# A nanobody against the helix and strand of a plasmid stabilization protein

The surface this nanobody covered, on a plasmid stabilization protein from Campylobacterota, consisted mainly of a short N-terminal strand and the face of a neighboring helix. All structures here were modeled, and every verdict on binding is a prediction from those models rather than a measurement.

Target sequence: MHNIKSIVFSKKATHRLTKITDFIYNQSQSETITLAYMARLKQYIFNILIQFPESGRKAEEYGKAIRKLVYQGYSILYRINEPKERIEIVNIFRENLP

Starting nanobody: QVQLVESGGGMVQPGGSLRLSCAASGFTSSILGDSWVRRAPGKGPEWVSTIYTSDGSTYYADSVKGRFTISRDNAKNTLYLQMNSLKPEDTALYYCARPVESEDGLILTIYWGQGTQVTVSS

Modelled complex:
Amino acid sequence: MHNIKSIVFSKKATHRLTKITDFIYNQSQSETITLAYMARLKQYIFNILIQFPESGRKAEEYGKAIRKLVYQGYSILYRINEPKERIEIVNIFRENLP
Amino acid sequence: QVQLVESGGGMVQPGGSLRLSCAASGFTSSILGDSWVRRAPGKGPEWVSTIYTSDGSTYYADSVKGRFTISRDNAKNTLYLQMNSLKPEDTALYYCARPVESEDGLILTIYWGQGTQVTVSS
């Protein structure tokens, strides 16, 4: 019944976010557009997982206790750490790209 | 240290209005938005609305669109939720929430207020 206190990104997920950031910047040539885009992506992750932490399908092909959400072509792999009231983002990637 | 304090809740009849406030103390930088989230009796948290600090754009859950308006006074560091045409299903404990990123981007800490009760009943 407690609110989720944190969302933690693995080093792999953070690296993928950096790649997405670079891609959007290269396409838009705008720091403002890039920051807004990345803020919206993270905000979506926040909004869905604080409401429905179990909404991602079980996706244990990617590891123990892994769940998967899809948003605008991004796959978001995560675990729920109930004792720490924390979501752990393991990876973020696009399903249509290597 | 960030502290968030909600106020403005109360009892109203269906069709009534309330304005919630969320006063923030402790200065933080964040590219993410401030949000209102509510918990109805016996239910989990439901996202209500977000306002982005960067560009001021606003977003609403379908259940409240057209009835609720989120706004922010940056000079007062205060978030507002104007709730009109209230319905019994809006009865809930309303929280403000501010996600704040660590400098390395590895941790998103979510600061919550204590909540303010809104009760809509005849």

Numbering is sequential along each chain, with no antibody scheme, and residues are the nanobody's unless marked as the target's.

In the starting design, L106, L108 and I110 of CDR3 paired backbone to backbone with target F9, I7 and K5. CDR1 and CDR2 lay against the helix around target A39, R40 and Q43, while framework residues reached target I50 and Q51. Each variant was built on the current lead, initially this design, and compared with it.

## 1. T50N, L106Y and I110Q

Predicted affinity for this variant fell sharply. T50 in CDR2 had rested against target Q43, L106 against target T14, and I110 among target residues I4 to I7 and F46. The variant could not be placed reliably, leaving no new contacts to inspect. A polar glutamine may have suited the largely hydrophobic site of I110 poorly, but the swaps could not be separated.

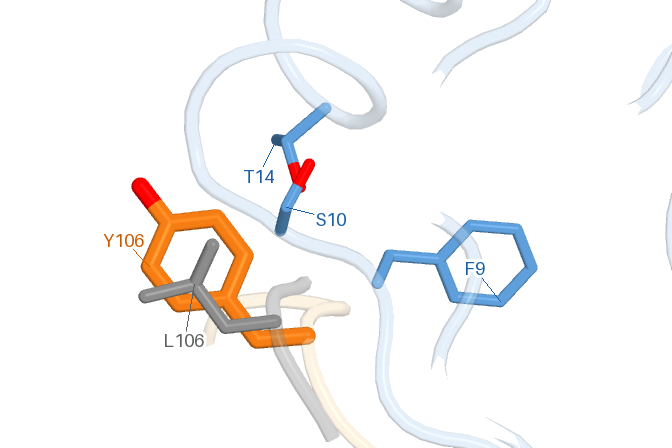
L106Y beside target F9, S10 and T14, with the old side chain gray, the new one orange and the target's residues blue. Throughout, dashed lines are the polar contacts of just the one model drawn; some don't hold up in repeat predictions, and the text doesn't count them.

## 2. L32F

L32F was predicted to make a worse binder. In CDR1, phenylalanine lay against target A39 and K42 just as leucine had. The rigid ring may have fitted less comfortably in this loop, though the contacts did not explain the loss.

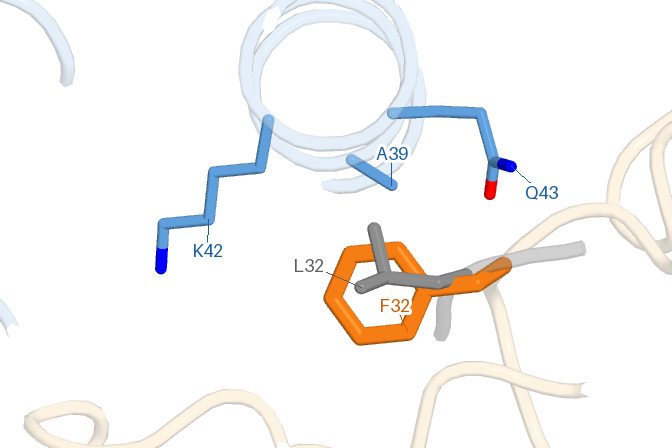
L32F near target A39, K42 and Q43.

## 3. T53V, S54I and I107E

Modeled binding with these swaps held, and the lead was unchanged. In CDR2, position 53 stayed off the target, while I54 found new contacts with target L35 and A36. In CDR3, E107 kept isoleucine's contact with target V8 and added target S6. Touching more of the surface brought no net benefit.

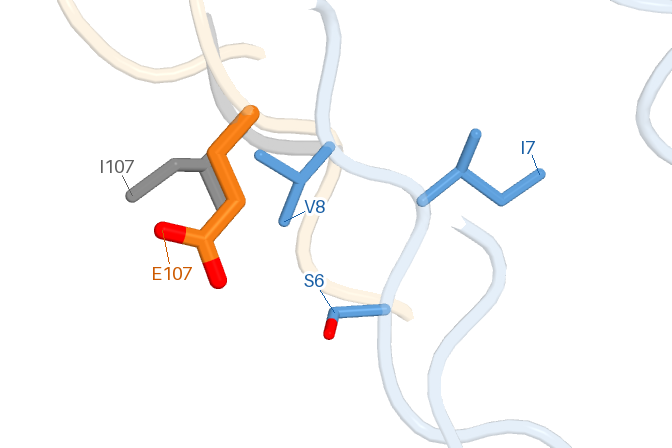
I107E alongside target S6, I7 and V8.

## 4. I31L, Y52E and A97S

Predicted affinity for this variant went down. I31 in CDR1 had touched target A39, and Y52 in CDR2 had covered target A39, R40 and Q43. Neither replacement held a steady contact, even though glutamate might have paired with the arginine. Position 97 in CDR3 still only grazed target F46. Y59 also lost its hydrogen bond to target R40, so a looser hold on the helix probably outweighed new packing by L108 and I110.

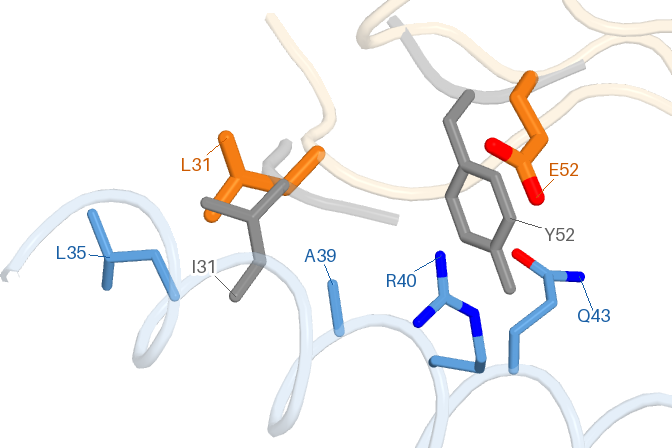
Y52E and I31L with target L35, A39, R40 and Q43.

## 5. Y52L

Y52L was computed to be roughly neutral and was not kept. Leucine touched target Q43 but gave up the ring's contacts with target A39 and R40, and the backbone hydrogen bond from G33 to target Q43 disappeared. Apparently the full reach of tyrosine was dispensable.

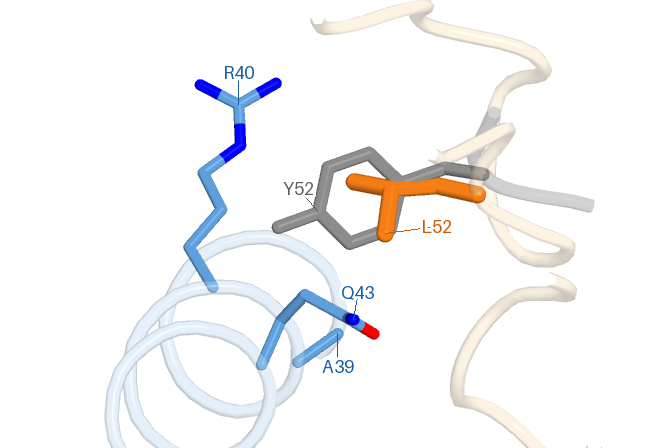
Y52L beside target A39, R40 and Q43.

## 6. I31L, S35L and D104E

Predicted binding with these swaps worsened. In CDR1, S35L traded a hydrogen bond to target Q43 for packing against target F46, and L31 only brushed target L35 and A39. Position 104 in CDR3 lost its marginal contact with target T14. L32, V37 and Y52 also shed helix contacts, suggesting a poorer fit along that face.

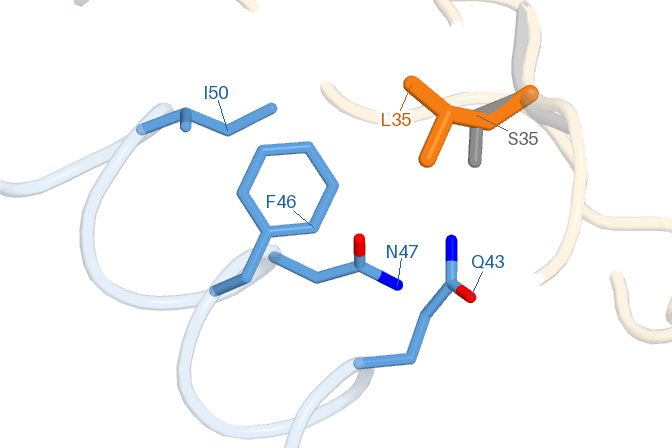
S35L among target Q43, F46, N47 and I50.

## 7. A97F, P99M and T109E

Computed affinity for this CDR3 variant dropped steeply. P99 had rested on target F46, with A97 at the fringe of the same ring and T109 skimming target K5 and S6. No dependable model of the complex emerged. Larger side chains at both 97 and 99 could have crowded target F46, but that remained a guess.

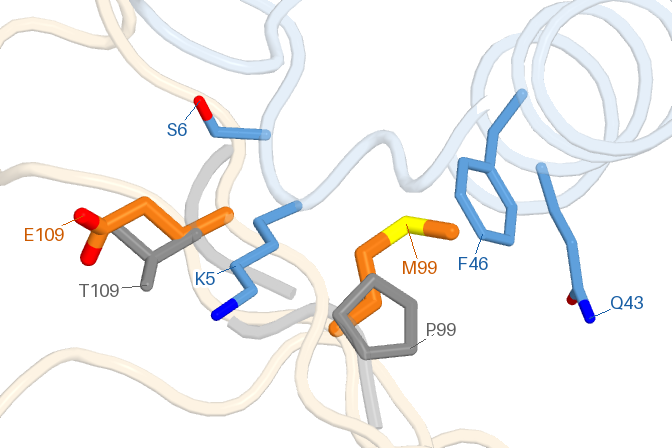
T109E and P99M with target K5, S6, Q43 and F46.

## 8. L106S

L106S was predicted to make a better binder and became the current lead. Serine preserved the backbone hydrogen bond to target F9 while giving up leucine's contact with target T14. Strand pairing uses the main chain, so a small polar side chain may have served it with less crowding or less exposed hydrophobic surface.

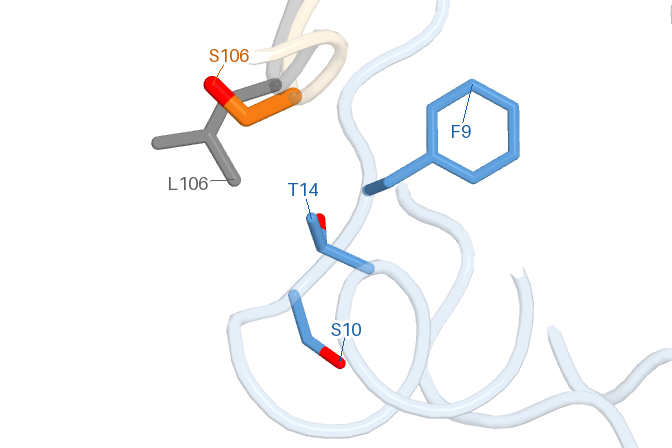
L106S next to target F9, S10 and T14.

## 9. S57V, Y59F and I110D

Modeled binding with these swaps worsened greatly. In CDR2, position 57 remained peripheral, while F59 lost tyrosine's hydrogen bond and packing with target R40. D110 barely reached target K5 and F46, forfeiting both isoleucine's packing and its backbone pairing. The nanobody shifted and lost framework contacts. Burying a charge is costly, which made aspartate the likeliest culprit, although it was not tested alone.

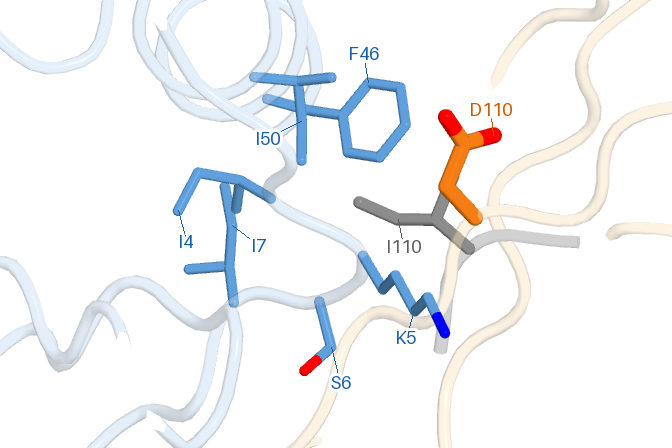
I110D among target I4, K5, I7 and F46.

## 10. G33A, Y52F and L108I

Predicted affinity for this variant stayed about the same, so the L106S design remained the lead. A33 in CDR1 lost glycine's backbone hydrogen bond to target Q43, but T50 gained a bond to that residue, perhaps compensating. F52 covered target A39, R40 and Q43. I108 kept the backbone pairing with target I7 and the packing against target F9, though it no longer packed against target I7.

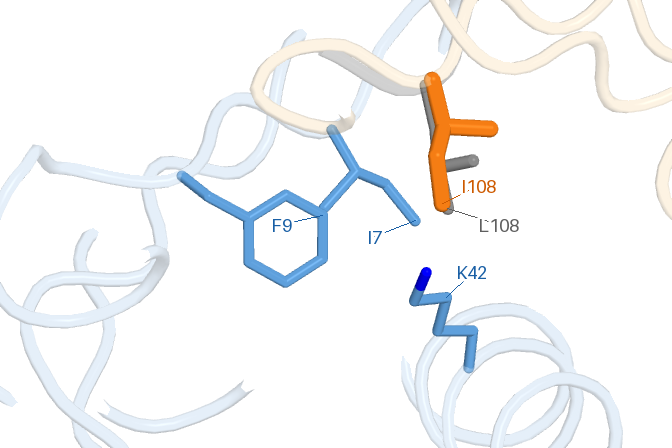
L108I with target I7, F9 and K42.

## 11. L32F

On the L106S background, L32F was predicted to weaken binding. Leucine had touched target A39 and K42, whereas the ring retained only the latter. Elsewhere, W112 gained target I50 and I110 lost target S6. As in variant 2, the ring seemed poorly accommodated in an otherwise unchanged CDR1.

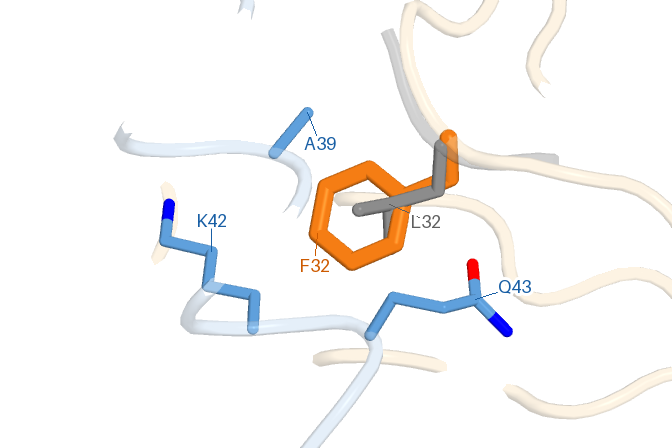
L32F beside target A39, K42 and Q43.

## 12. Y52F

Computed binding with Y52F held, and the swap was not retained. Phenylalanine kept tyrosine's contacts with target R40 and Q43 and added target A39. The side chains differ only by a hydroxyl, which appeared to contribute little here.

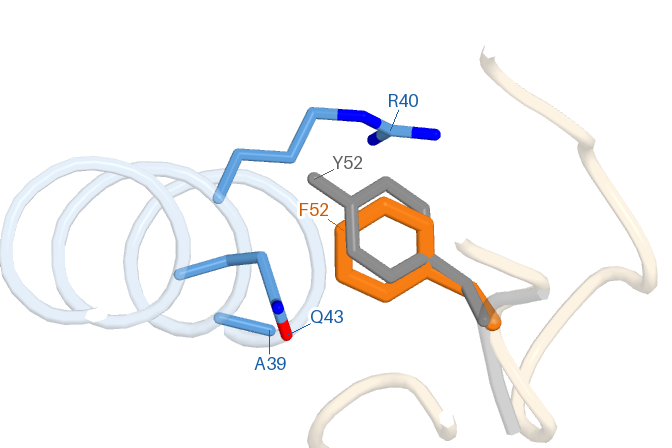
Y52F near target A39, R40 and Q43.

## 13. Y59F, T109V and I110V

Predicted affinity for this variant declined. F59 could not hydrogen-bond to target R40, and position 109 remained marginal. V110 preserved the backbone pairing and still touched target K5 and F46, but lost target I4, S6 and I7. The shorter side chain at 110, the missing hydroxyl at 59, or both could have been responsible.

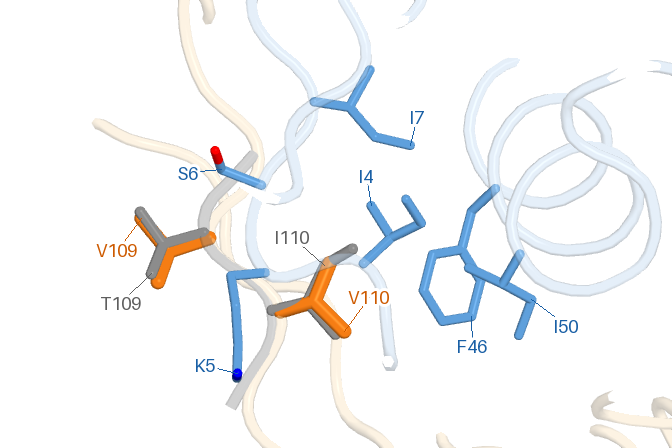
I110V and T109V with target I4 to I7, F46 and I50.

## 14. L32F, G33A and I107E

This combination was predicted to bind better, and all three swaps joined L106S in the current lead. F32 kept leucine's contacts with target A39 and K42 and also reached target Q43. As in variant 10, T50 gained a hydrogen bond to target Q43 as position 33 lost its own. E107 still lay against target V8.

L32F had been unfavorable twice alone, and the other swaps had appeared in neutral variants. The neighboring alanine may have helped seat the ring, but no variant isolated that pair.

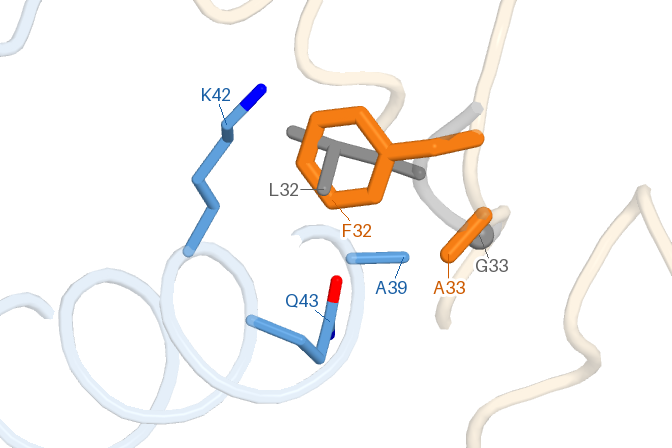
L32F and G33A beside target A39, K42 and Q43.

## 15. Y52F

Modeled binding with Y52F was essentially unchanged, and the lead stood. Either ring covered target A39, R40 and Q43, so the hydroxyl seemed just as dispensable alongside the altered CDR1.

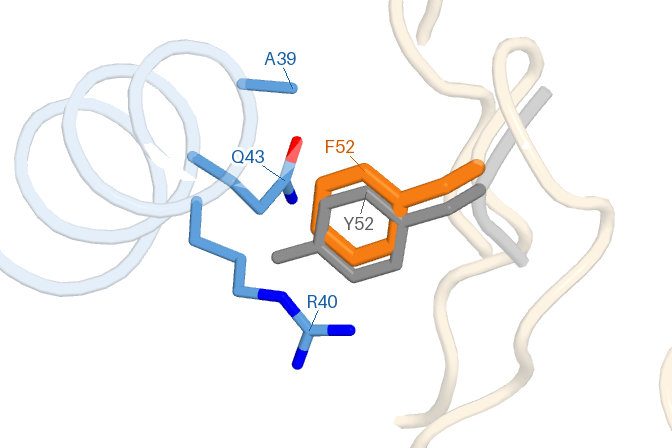
Y52F with target A39, R40 and Q43.

## 16. Y52F, S54A and L108I

Predicted affinity for this variant stayed level, and nothing was carried forward. F52 matched tyrosine's contacts, and neither serine nor alanine at 54 engaged the target. I108 gave up packing against target I7 but retained its backbone bond there and its contact with target F9, which were apparently sufficient.

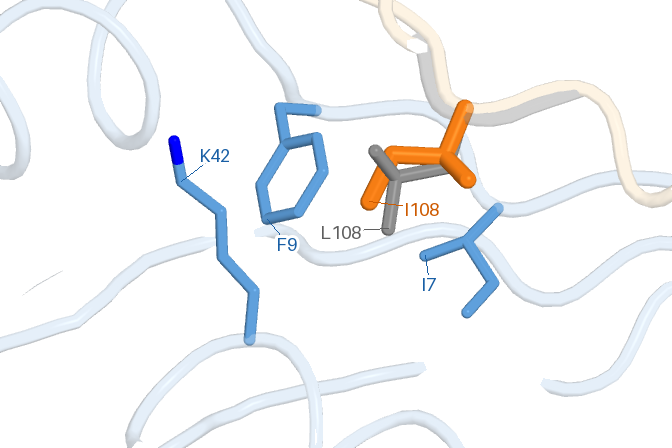
L108I near target I7, F9 and K42.

## 17. Y52F, G56D and L108I

These swaps were computed to be about neutral and were left behind. F52 and I108 behaved as in the previous variant. Position 56 in CDR2 had no lasting contact as glycine or aspartate, so the added charge probably remained in solvent.

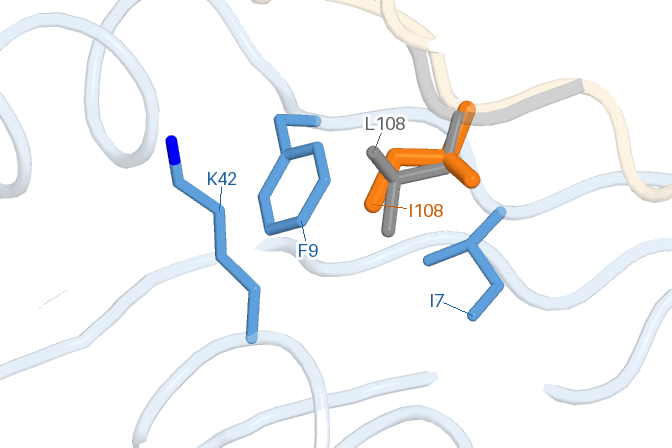
L108I alongside target I7, F9 and K42.

## 18. S106L, E107H and T109K

Predicted binding with these swaps became much worse. Locally, little changed: L106 still paired with target F9, H107 touched target V8, and K109 skimmed target K5 and S6. Farther away, R39 lost its hydrogen bond to the backbone of target M1, and T50 its bond to target Q43. Undoing L106S probably contributed, and lysine near target K5 may have added repulsion, but the contacts did not clearly account for so large a drop.

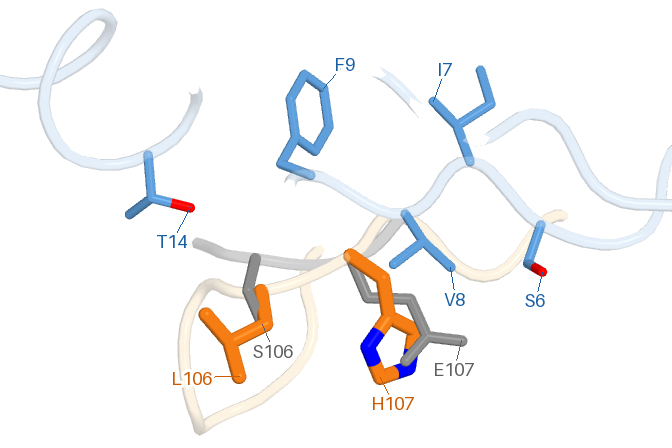
S106L and E107H with target S6 to F9 and T14.

## 19. Y52F, Y59H and P99A

Predicted affinity for this variant went up, and it became the current lead. The nanobody shifted on the helix. F52 left target A39 and R40 to lie against target Q43, F46 and N47. H59 gave up tyrosine's hydrogen bond to target R40 and only grazed target N47, while A99 kept proline's contact with target F46.

F32 and A33 now also met target F46, and S54 hydrogen-bonded to target Q43 as S35 let go. Gathering around target F46 plausibly outweighed the contacts lost, including F32 with target A39 and V37 with target I50. Y52F alone had been neutral, so the gain presumably required Y59H, P99A or some combination of the three.

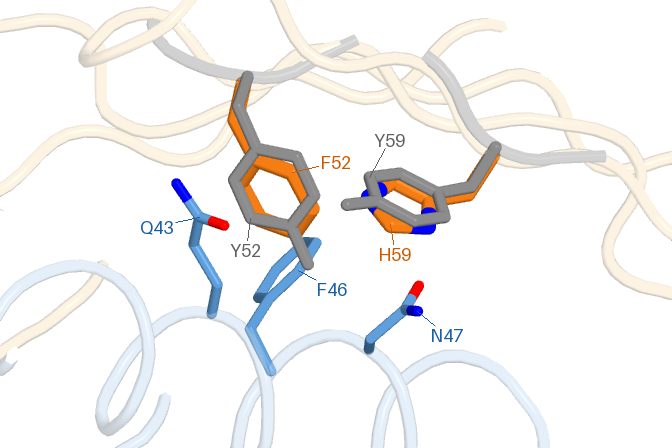
Y52F and Y59H near target Q43, F46 and N47, with the old binder laid onto the new pose.

## The resulting design

Variant 19 was the best overall, with a confidently modeled interface and far better predicted binding than the start. It carried L32F, G33A, Y52F, Y59H, P99A, L106S and I107E.

Final nanobody: QVQLVESGGGMVQPGGSLRLSCAASGFTSSIFADSWVRRAPGKGPEWVSTIFTSDGSTHYADSVKGRFTISRDNAKNTLYLQMNSLKPEDTALYYCARAVESEDGSELTIYWGQGTQVTVSS

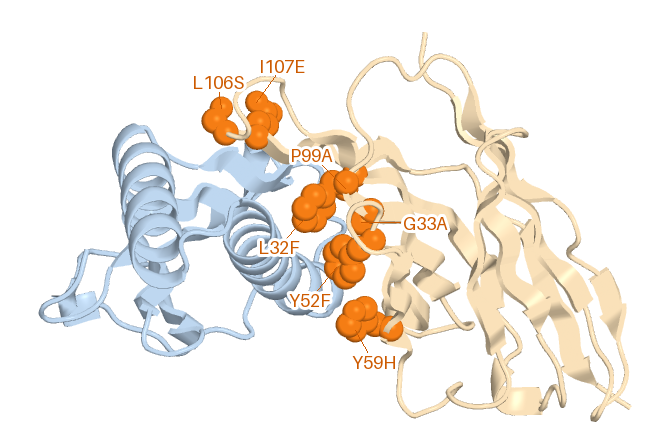
The whole final complex, with the target pale blue, the binder pale orange and side chains that differ from the start as orange spheres.

## What this target wants from a binder

Along the strand, the predictions favored backbone pairing from positions 106, 108 and 110 to target F9, I7 and K5. Serine was preferred to leucine at 106, and either leucine or isoleucine served at 108. Isoleucine looked best at 110, where it bridged the target's N-terminal segment and F46. Every variant replacing it fared worse, though each carried other swaps.

On the helix, the favored design surrounded target F46 with aromatic rings at 32 and 52 and small side chains at 33, 50 and 99. Polar contacts bordered this patch: S54 and D55 hydrogen-bonded to target Q43, and E101 formed a salt bridge with target K42. Framework W47 and W112 covered target I50, although their importance was never tested.

The predictions argued against polar or shorter side chains at 110, added bulk at 97 and 99 together, and phenylalanine at 32 without its accompanying swaps. Extra contacts at the rim did not reliably help, and the value of a side chain could depend on what changed with it.